# Reading a nanobody interface, one substitution at a time

The target was a peptidase inhibitor family I36 protein from Amycolatopsis; the sequence shown may be one domain of it.

Target: MRKLRWSHTVVATAAISFLWIGGTAQAAACAELGPDGYQTLKLGMTTQQAKATGEIVPYRGPDPGAGINPECGFYDLTDRPGRPGGLTVLVSPKLGVSYIEGYPGVRTPQGIGIGSTEEALRTAYPDWNPAEPGGQFVPVPENPNAFYEFNAGNGEVDHLGLRSVGQECIE

Starting nanobody, numbered sequentially along the chain: DVQLQESGGGLVQAGGSLRLSCAASGSTSNIMLMGWWRQAPGKEREFVARITRGGRTKLADSVKGRFTISIDSAENTLALQMNRLKPEDTAVYYCFALDRNLYWGQGTQVTVSS

Predicted structure:
């Protein structure tokens, strides 16, 4: 029974090991790309509303090029690790916030994010079908006005996004 | 509708402190977050700080470590404690509240003299 110390330190002493594990190693699951947005940032917000959340900063890169509508607003999530000014949020002049990209550590309510296995993705989102045009988009069950976007490479999810239906900012 | 009234602005010397308050009234039960923007002469409004109903805060990098945002949820009274003020903090400070709409106060002037 002394050989079960790992169960005491990890499982049986739930007050200490559970809180310690929950506060450190599993903190990566704290950020969620939910059915309507990311933290206080929501699809449909105007630029002014999105800025009021404090969740976005301006994009500071070169022209994004083909596939990105230059009439949309270009922003980055404030809390994305690394150098600020990447491109993770697009704001449609007609629809408001219409695209939010997840970064490593962000997960859907079903627990899928960058680094999840393709098997886990297919289990959580059985309608995901990368072999078909548009099959990378999956309806959000709780929000009929949104799709999740997943791409996978080498058996792992490498892209997570949330898009408004009918958005014109990104192909 | 939500009405917002700021108070506590004024003139202060650099290195000093001020505390701004914002009272919210009207249909306040659905407010998701409240915060402060500011507008210096000839500049666009800029984000200063906000606090969610759950107490989670964000502050602009330019004010982190100097400003603290808080709310008395029972009173729907927002506060901004501003310490170690700099002349660059001189602006009209606007309280805002966000539910499905974005509401603004009329602003309170903060002037930081050298």
């Amino acid at each position: 029974m002394r050989k079960l110390r790992w169960s005491h330190t990890v499982v049986a002493t739930a007050a200490i090991s559970f809180l310690w594990i929950g506060g450190t190693a599993q903190a990566a699951a704290c950020a969620e790309l939910g059915p309507d947005g990311y933290q206080t940032l929501k699809l449909g917000m105007t630029t002014q509303q999105a800025k009021a959340t404090g969740e976005i900063v301006p994009y500071r890169g070169p022209d994004p090029g083909a596939g990105i509508n230059p009439e949309c607003g270009f922003y980055d999530l404030t809390d994305r690790p690394g150098r600020p000014g990447g491109l993770t949020v697009l704001v449609s002049p007609k629809l408001g916030v219409s695209y939010i990209e997840g970064y490593p550590g962000v997960r859907t309510p079903q627990g899928i994010g960058i680094g999840s296995t393709e098997e886990a993705l297919r289990t959580a989102y059985p309608d995901w079908n990368p072999a078909e045009p548009g099959g990378q988009f999956v309806p959000v069950p709780e929000n009929p006005n949104a799709f999740y976007e997943f791409n996978a490479g080498n058996g792992e999810v490498d892209h997570l996004g949330l898009r408004s239906v009918g958005q014109e900012c990104i192909e | 509708d939500v009405q917002l009234q700021e108070s506590g602005g004024g003139l202060v010397q650099a290195g000093g402190s001020l505390r701004l308050s914002c009272a919210a009234s009207g249909s306040t039960s659905n407010i998701m977050l409240m915060g402060w923007w500011r507008q210096a002469p000839g500049k666009e409004r800029e984000f200063v700080a906000r606090i969610t109903r759950g107490g989670r805060t964000k502050l602009a990098d330019s004010v982190k470590g100097r400003f603290t945002i808080s709310i008395d949820s029972a009173e729907n009274t927002l506060a901004l404690q501003m310490n170690r003020l700099k002349p660059e903090d001189t602006a009209v400070y606007y309280c805002f509240a966000l539910d499905r709409n974005l509401y603004w106060g009329q602003g309170t002037q903060v002037t930081v003299s050298s």

Every structure and every binding effect described here was computed, and none was measured.

## Step 1: Arg50Leu

The first substitution fell in the nanobody's second binding loop, CDR2. Arg50 packed against the target's Thr53, its side chain hydrogen-bonded to that residue's backbone, and its positive charge formed a salt bridge with the target's Glu55. Leucine took its place.

Honestly, the Arg50Leu mutant looked like a large step backward in the predictions. The model no longer gave a trustworthy placement on the target, so there were no new contacts to read. A likely reason is that leucine, uncharged and unable to hydrogen-bond through its side chain, could not replace what arginine offered Glu55 and Thr53. The starting design remained the template.

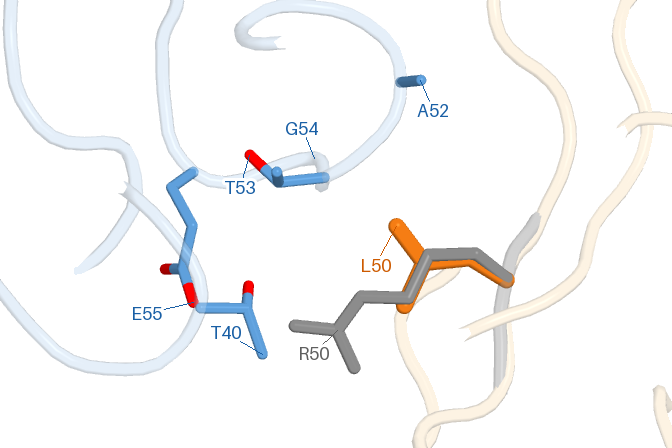
Arg50Leu laid onto the earlier design's pose, with the old side chain in gray, the new one in orange and the target's Thr40, Ala52, Thr53, Gly54 and Glu55 in blue. In every panel, a dashed line is a polar contact in that particular model; the text counts only contacts that most of the models share.

## Step 2: Gly54Asp

Next came the binder's own Gly54, also in CDR2 and not to be confused with the target's Gly54. It had no lasting contact with the target. The substitution gave this bare position a negatively charged side chain.

Carrying Gly54Asp, the binder was predicted to attach to the target more firmly. Yet Asp54 made no lasting contact either, so the contacts do not explain the gain. Gly54Asp was carried forward, and the design containing it became the template.

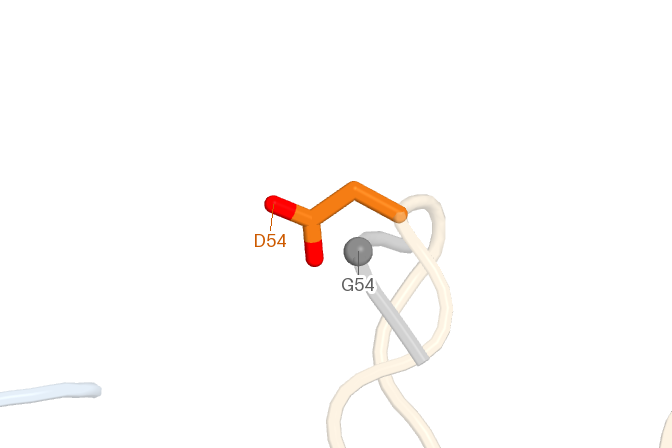
Close-up of Gly54Asp in the binder, with no target residue close enough to be drawn.

## Step 3: Arg50Lys

Back to Arg50. In the new template its side chain hydrogen-bonded to the target's Thr40 as well as to the backbone of Thr53, and it kept the salt bridge with Glu55. Lysine preserved the positive charge but changed the group carrying it.

Mutant: Arg50Lys; predicted classification: strongly affinity-reducing. No dependable pose came back. Since lysine is also positive, charge alone was apparently not enough; arginine's larger, flat end group, with more hydrogen-bonding capacity, probably mattered too. The template stayed as it was.

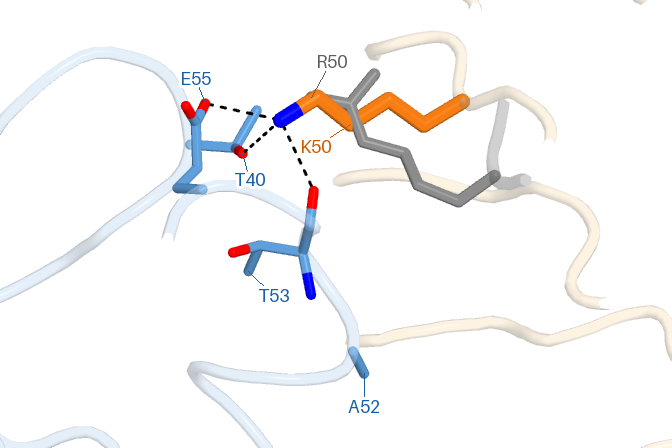
Close-up of Arg50Lys with the target's Thr40, Ala52, Thr53 and Glu55.

## Step 4: Asp99Trp

The third binding loop, CDR3, was next. Asp99 had no steady partner on the target, and the substitution replaced its small, acidic side chain with a very large aromatic one.

Introduced into this binder, Asp99Trp was a predicted setback for binding. Trp99 found no steady partner either, and the whole pose shifted. The bulk of tryptophan may have disturbed the loop, though the contacts cannot confirm that. The template kept Asp99.

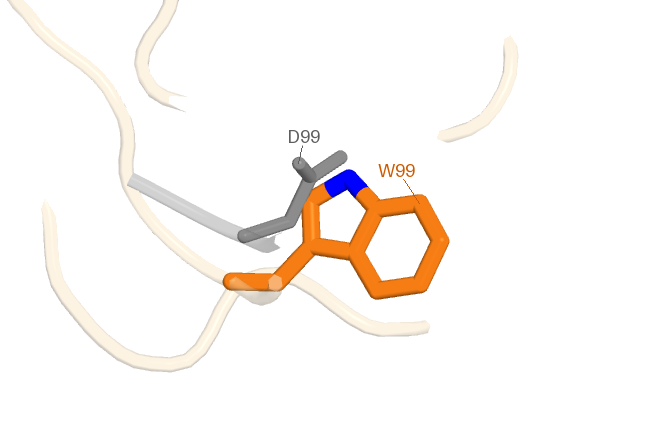
Close-up of Asp99Trp, with no target residue close enough to be drawn.

## Step 5: Asn101Leu

Two residues along CDR3, Asn101 only grazed the target's Gln49. Leucine is similar in size but greasy where asparagine is polar.

Following Asn101Leu, the complex with the target was predicted to be about equally stable. Leu101 touched Gln49 just as lightly as its predecessor had. With so little contact before or after, the change in polarity probably had little to act on. The substitution was not carried forward.

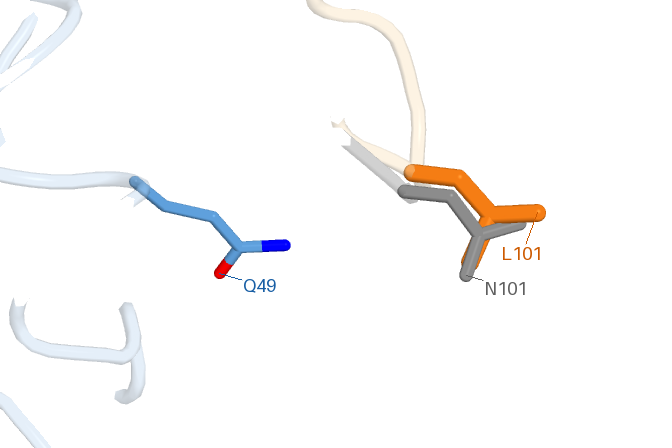
Close-up of Asn101Leu beside the target's Gln49.

## Step 6: Thr52Tyr + Lys58Arg + Phe96Tyr

Three substitutions now came together. In CDR2, Thr52 lightly touched the target's Thr40, while Lys58 packed on the target's Gly54 and formed salt bridges with Glu55 and Asp79. In CDR3, Phe96 packed on the target's Ala52.

Honestly, the Thr52Tyr + Lys58Arg + Phe96Tyr mutant looked like a large step backward by computation. The model offered no reliable placement for any of the three new residues. Arginine keeps lysine's positive charge, so loss of charge at position 58 cannot be the explanation, and the trio alone does not say which member did the damage. None was carried forward.

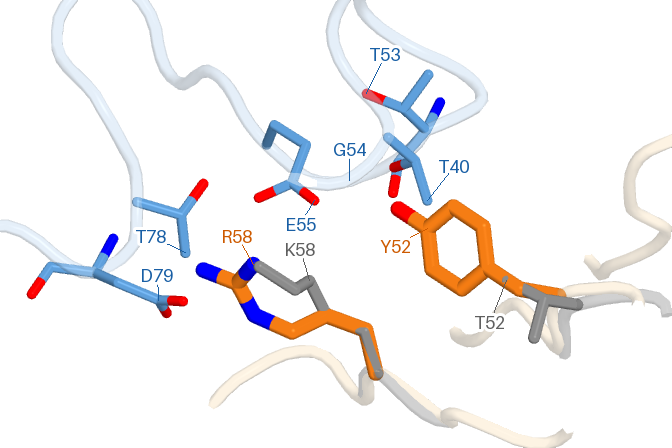
Thr52Tyr and Lys58Arg laid onto the earlier design's pose, with the target's Thr40, Thr53, Gly54, Glu55, Thr78 and Asp79.

## Step 7: Leu33Ile + Arg56Leu + Leu102Pro

Another trio followed, one residue from each binding loop. Leu33 in CDR1 packed on the target's Thr40 and Thr53, Arg56 in CDR2 brushed Thr40, and Leu102 in CDR3 packed on Gln48.

Carrying Leu33Ile + Arg56Leu + Leu102Pro, the binder was predicted to attach to the target far less firmly. Again the model had no firm view of how the two proteins would meet. Proline's rigidity could have strained CDR3, but the combination leaves the blame unassigned. The template was unchanged.

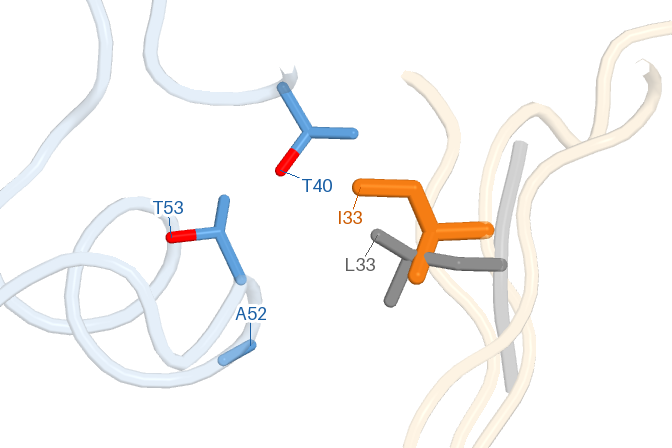
Close-up of Leu33Ile with the target's Thr40, Ala52 and Thr53.

## Step 8: Arg50Leu

The substitution from the first step returned, this time on the template carrying Asp54. Here Arg50 held the target's Thr40, the backbone of Thr53 and the charge of Glu55.

Mutant: Arg50Leu; predicted classification: strongly affinity-reducing. As before, no credible pose emerged. Asp54 had not made leucine acceptable, which fits the idea that this spot needs a polar, positively charged side chain. Arg50 stayed in the template.

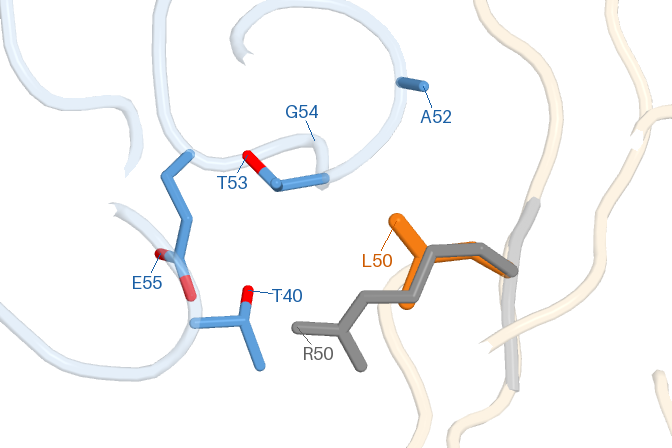
Arg50Leu laid onto the pose of the design carrying Asp54, with the target's Thr40, Ala52, Thr53, Gly54 and Glu55.

## Step 9: Leu33Ala

Leu33, in CDR1, was now changed by itself. It packed on the target's Thr40 and Thr53, and alanine cut its side chain down to a single methyl group.

Introduced into this binder, Leu33Ala was a severe predicted setback for binding. The docked arrangement could no longer be trusted. Alanine is probably too small to fill the space leucine occupied against the two threonines. The template kept Leu33.

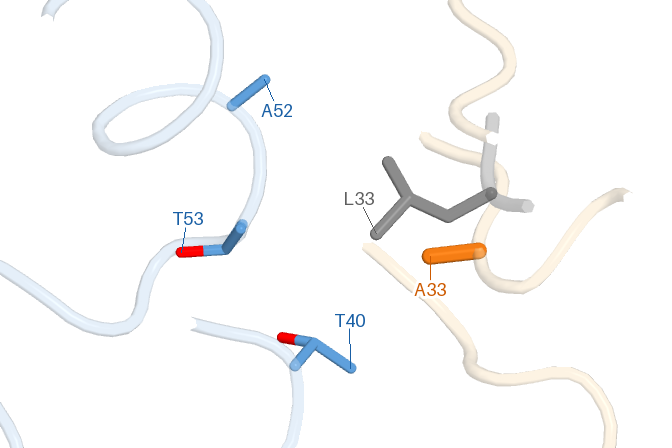
Close-up of Leu33Ala with the target's Thr40, Ala52 and Thr53.

## Step 10: Arg50Tyr

Arg50 came up once more, with its contacts to Thr40, Thr53 and Glu55 intact in the template. Tyrosine is large and can hydrogen-bond, but it is aromatic and normally uncharged.

Following Arg50Tyr, the complex with the target was predicted to be far less stable. No pose earned confidence. Tyrosine's size and hydroxyl group apparently did not make up for the lost positive charge facing Glu55. Arg50 remained.

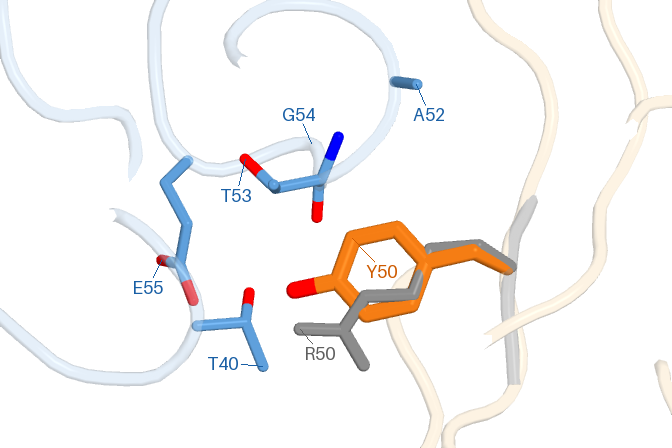
Arg50Tyr laid onto the earlier design's pose, with the target's Thr40, Ala52, Thr53, Gly54 and Glu55.

## Step 11: Leu98Arg

In CDR3, Leu98 packed on the target's Gln49. The substitution exchanged this greasy side chain for a long, charged one.

Honestly, the Leu98Arg mutant looked like a large step backward in the modelling. The predicted complex lost its definition. Placing a charge where a hydrophobic side chain had been packed probably carried a cost that no new contact was seen to repay. The template kept Leu98.

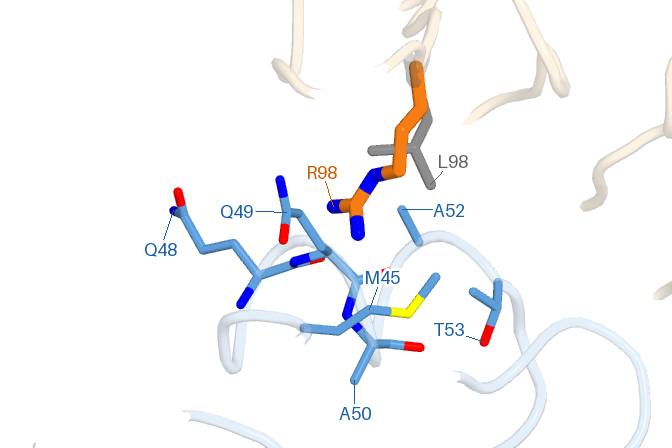
Leu98Arg laid onto the earlier design's pose, with the target's Met45, Gln48, Gln49, Ala50, Ala52 and Thr53.

## Step 12: Arg100Trp

Arg100, also in CDR3, met the target differently: its backbone, not its side chain, hydrogen-bonded to Gln49. Tryptophan would still have a backbone to offer, but with a bulky aromatic group attached.

Carrying Arg100Trp, the binder was predicted to attach to the target far less firmly. The model could not place the mutant with any assurance. Perhaps the bulk kept the loop from presenting its backbone properly, but the contacts do not settle it. Arg100 stayed.

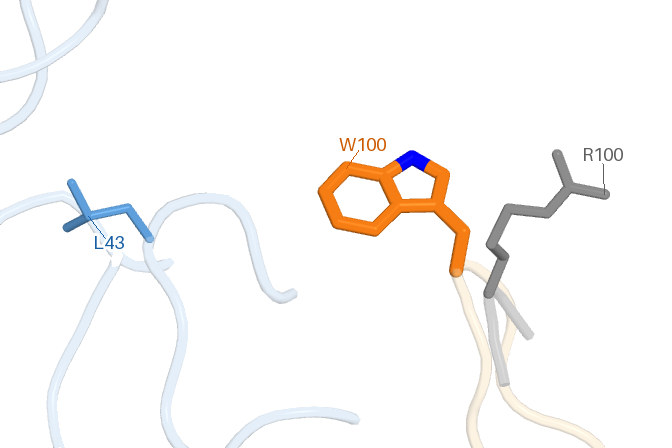
Close-up of Arg100Trp with the target's Leu43.

## Step 13: Lys58Tyr

Lys58, in CDR2, packed on the target's Gly54 and formed salt bridges with Glu55 and Asp79. Tyrosine offered an aromatic ring in place of the positive charge.

Mutant: Lys58Tyr; predicted classification: strongly affinity-reducing. The model gave no binding pose worth reading in detail. Tyrosine cannot supply the charge that had faced two acidic target residues, which probably explains much of the loss. The template kept Lys58.

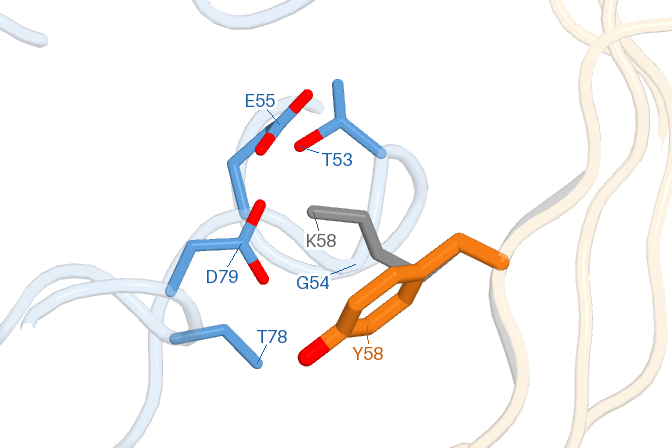
Lys58Tyr laid onto the earlier design's pose, with the target's Thr53, Gly54, Glu55, Thr78 and Asp79.

## Step 14: Phe96Tyr

Phe96Tyr, previously seen in a trio, was now made alone. Phe96 packed on the target's Ala52 from CDR3, and tyrosine kept the aromatic ring while adding a hydroxyl group.

Introduced into this binder, Phe96Tyr was a predicted improvement for binding. Tyr96 still packed on Ala52, and its side chain also hydrogen-bonded to that residue's backbone. The added polar group on a retained ring is the likely reason. It also means that Tyr96 by itself does not account for the earlier trio's failure. Phe96Tyr joined Gly54Asp in the template.

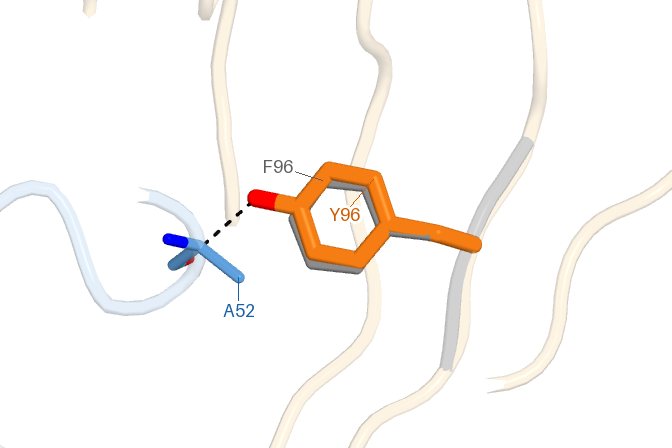
Close-up of Phe96Tyr beside the target's Ala52, with the old binder laid onto the new pose.

## Step 15: Gly26Glu + Met32Tyr + Arg53Ser

Three substitutions arrived together again. Gly26 in CDR1 and Arg53 in CDR2 had no steady target contacts, while Met32 in CDR1 lightly touched the target's Thr40 and Met45.

Following Gly26Glu + Met32Tyr + Arg53Ser, the complex with the target was predicted to be more stable. Tyr32 packed on Thr40, Lys42 and Met45, and its side chain hydrogen-bonded to the backbone of Thr40. Glu26 and Ser53 made no steady contact. Tyrosine's ring and hydroxyl group plausibly helped, but the three were never separated, so their shares are unknown. All three were carried forward.

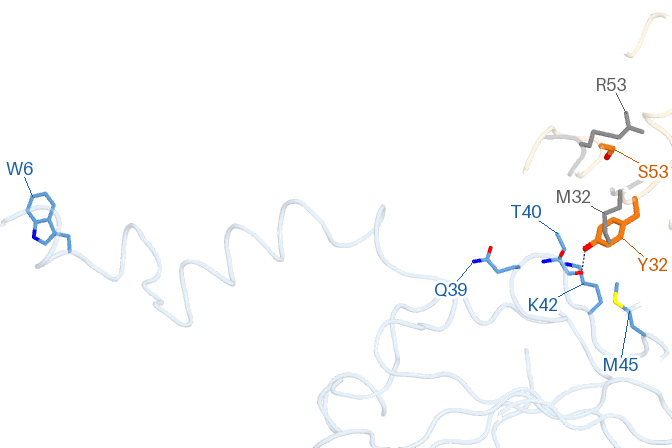
Close-up of Met32Tyr and Arg53Ser with the target's Trp6, Gln39, Thr40, Lys42 and Met45.

## The design that came out ahead

The best design overall combined Gly54Asp, Phe96Tyr, Gly26Glu, Met32Tyr and Arg53Ser. It was predicted to bind far better than the starting nanobody, with moderate confidence in its modelled interface.

Final nanobody: DVQLQESGGGLVQAGGSLRLSCAASESTSNIYLMGWWRQAPGKEREFVARITSDGRTKLADSVKGRFTISIDSAENTLALQMNRLKPEDTAVYYCYALDRNLYWGQGTQVTVSS

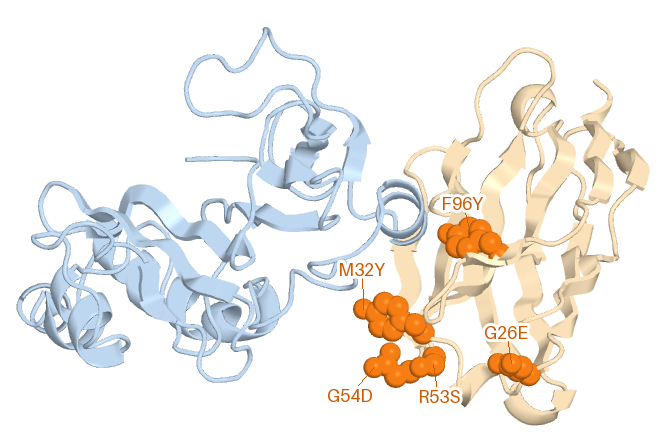
The whole final complex, with the target in pale blue, the binder in pale orange and the side chains that differ from the start as orange spheres.

## What this target wants from a binder

The predictions favored positive charge in CDR2, facing the target's acidic residues. Position 50 wanted arginine specifically: leucine, lysine and tyrosine all failed there. Position 58 favored lysine. Tyrosine failed alone, while arginine failed only in company and remains unresolved.

Around the target's Thr40, Ala52 and Thr53, the predictions favored side chains that fill space, with a polar group where it can reach the backbone. Leu33 should not be trimmed to alanine; isoleucine was seen only in a failed trio. Tyrosine suited position 96, and probably position 32, though its partners there cloud the credit.

Along Gln49, position 98 favored leucine over a charged arginine, and tryptophan was best avoided at positions 99 and 100. Position 101 tolerated leucine without gain. Trp37 and Phe47 packed on the target throughout but were never varied, so their importance is untested. Gly54Asp is a reminder that a predicted gain can come without any visible contact to explain it.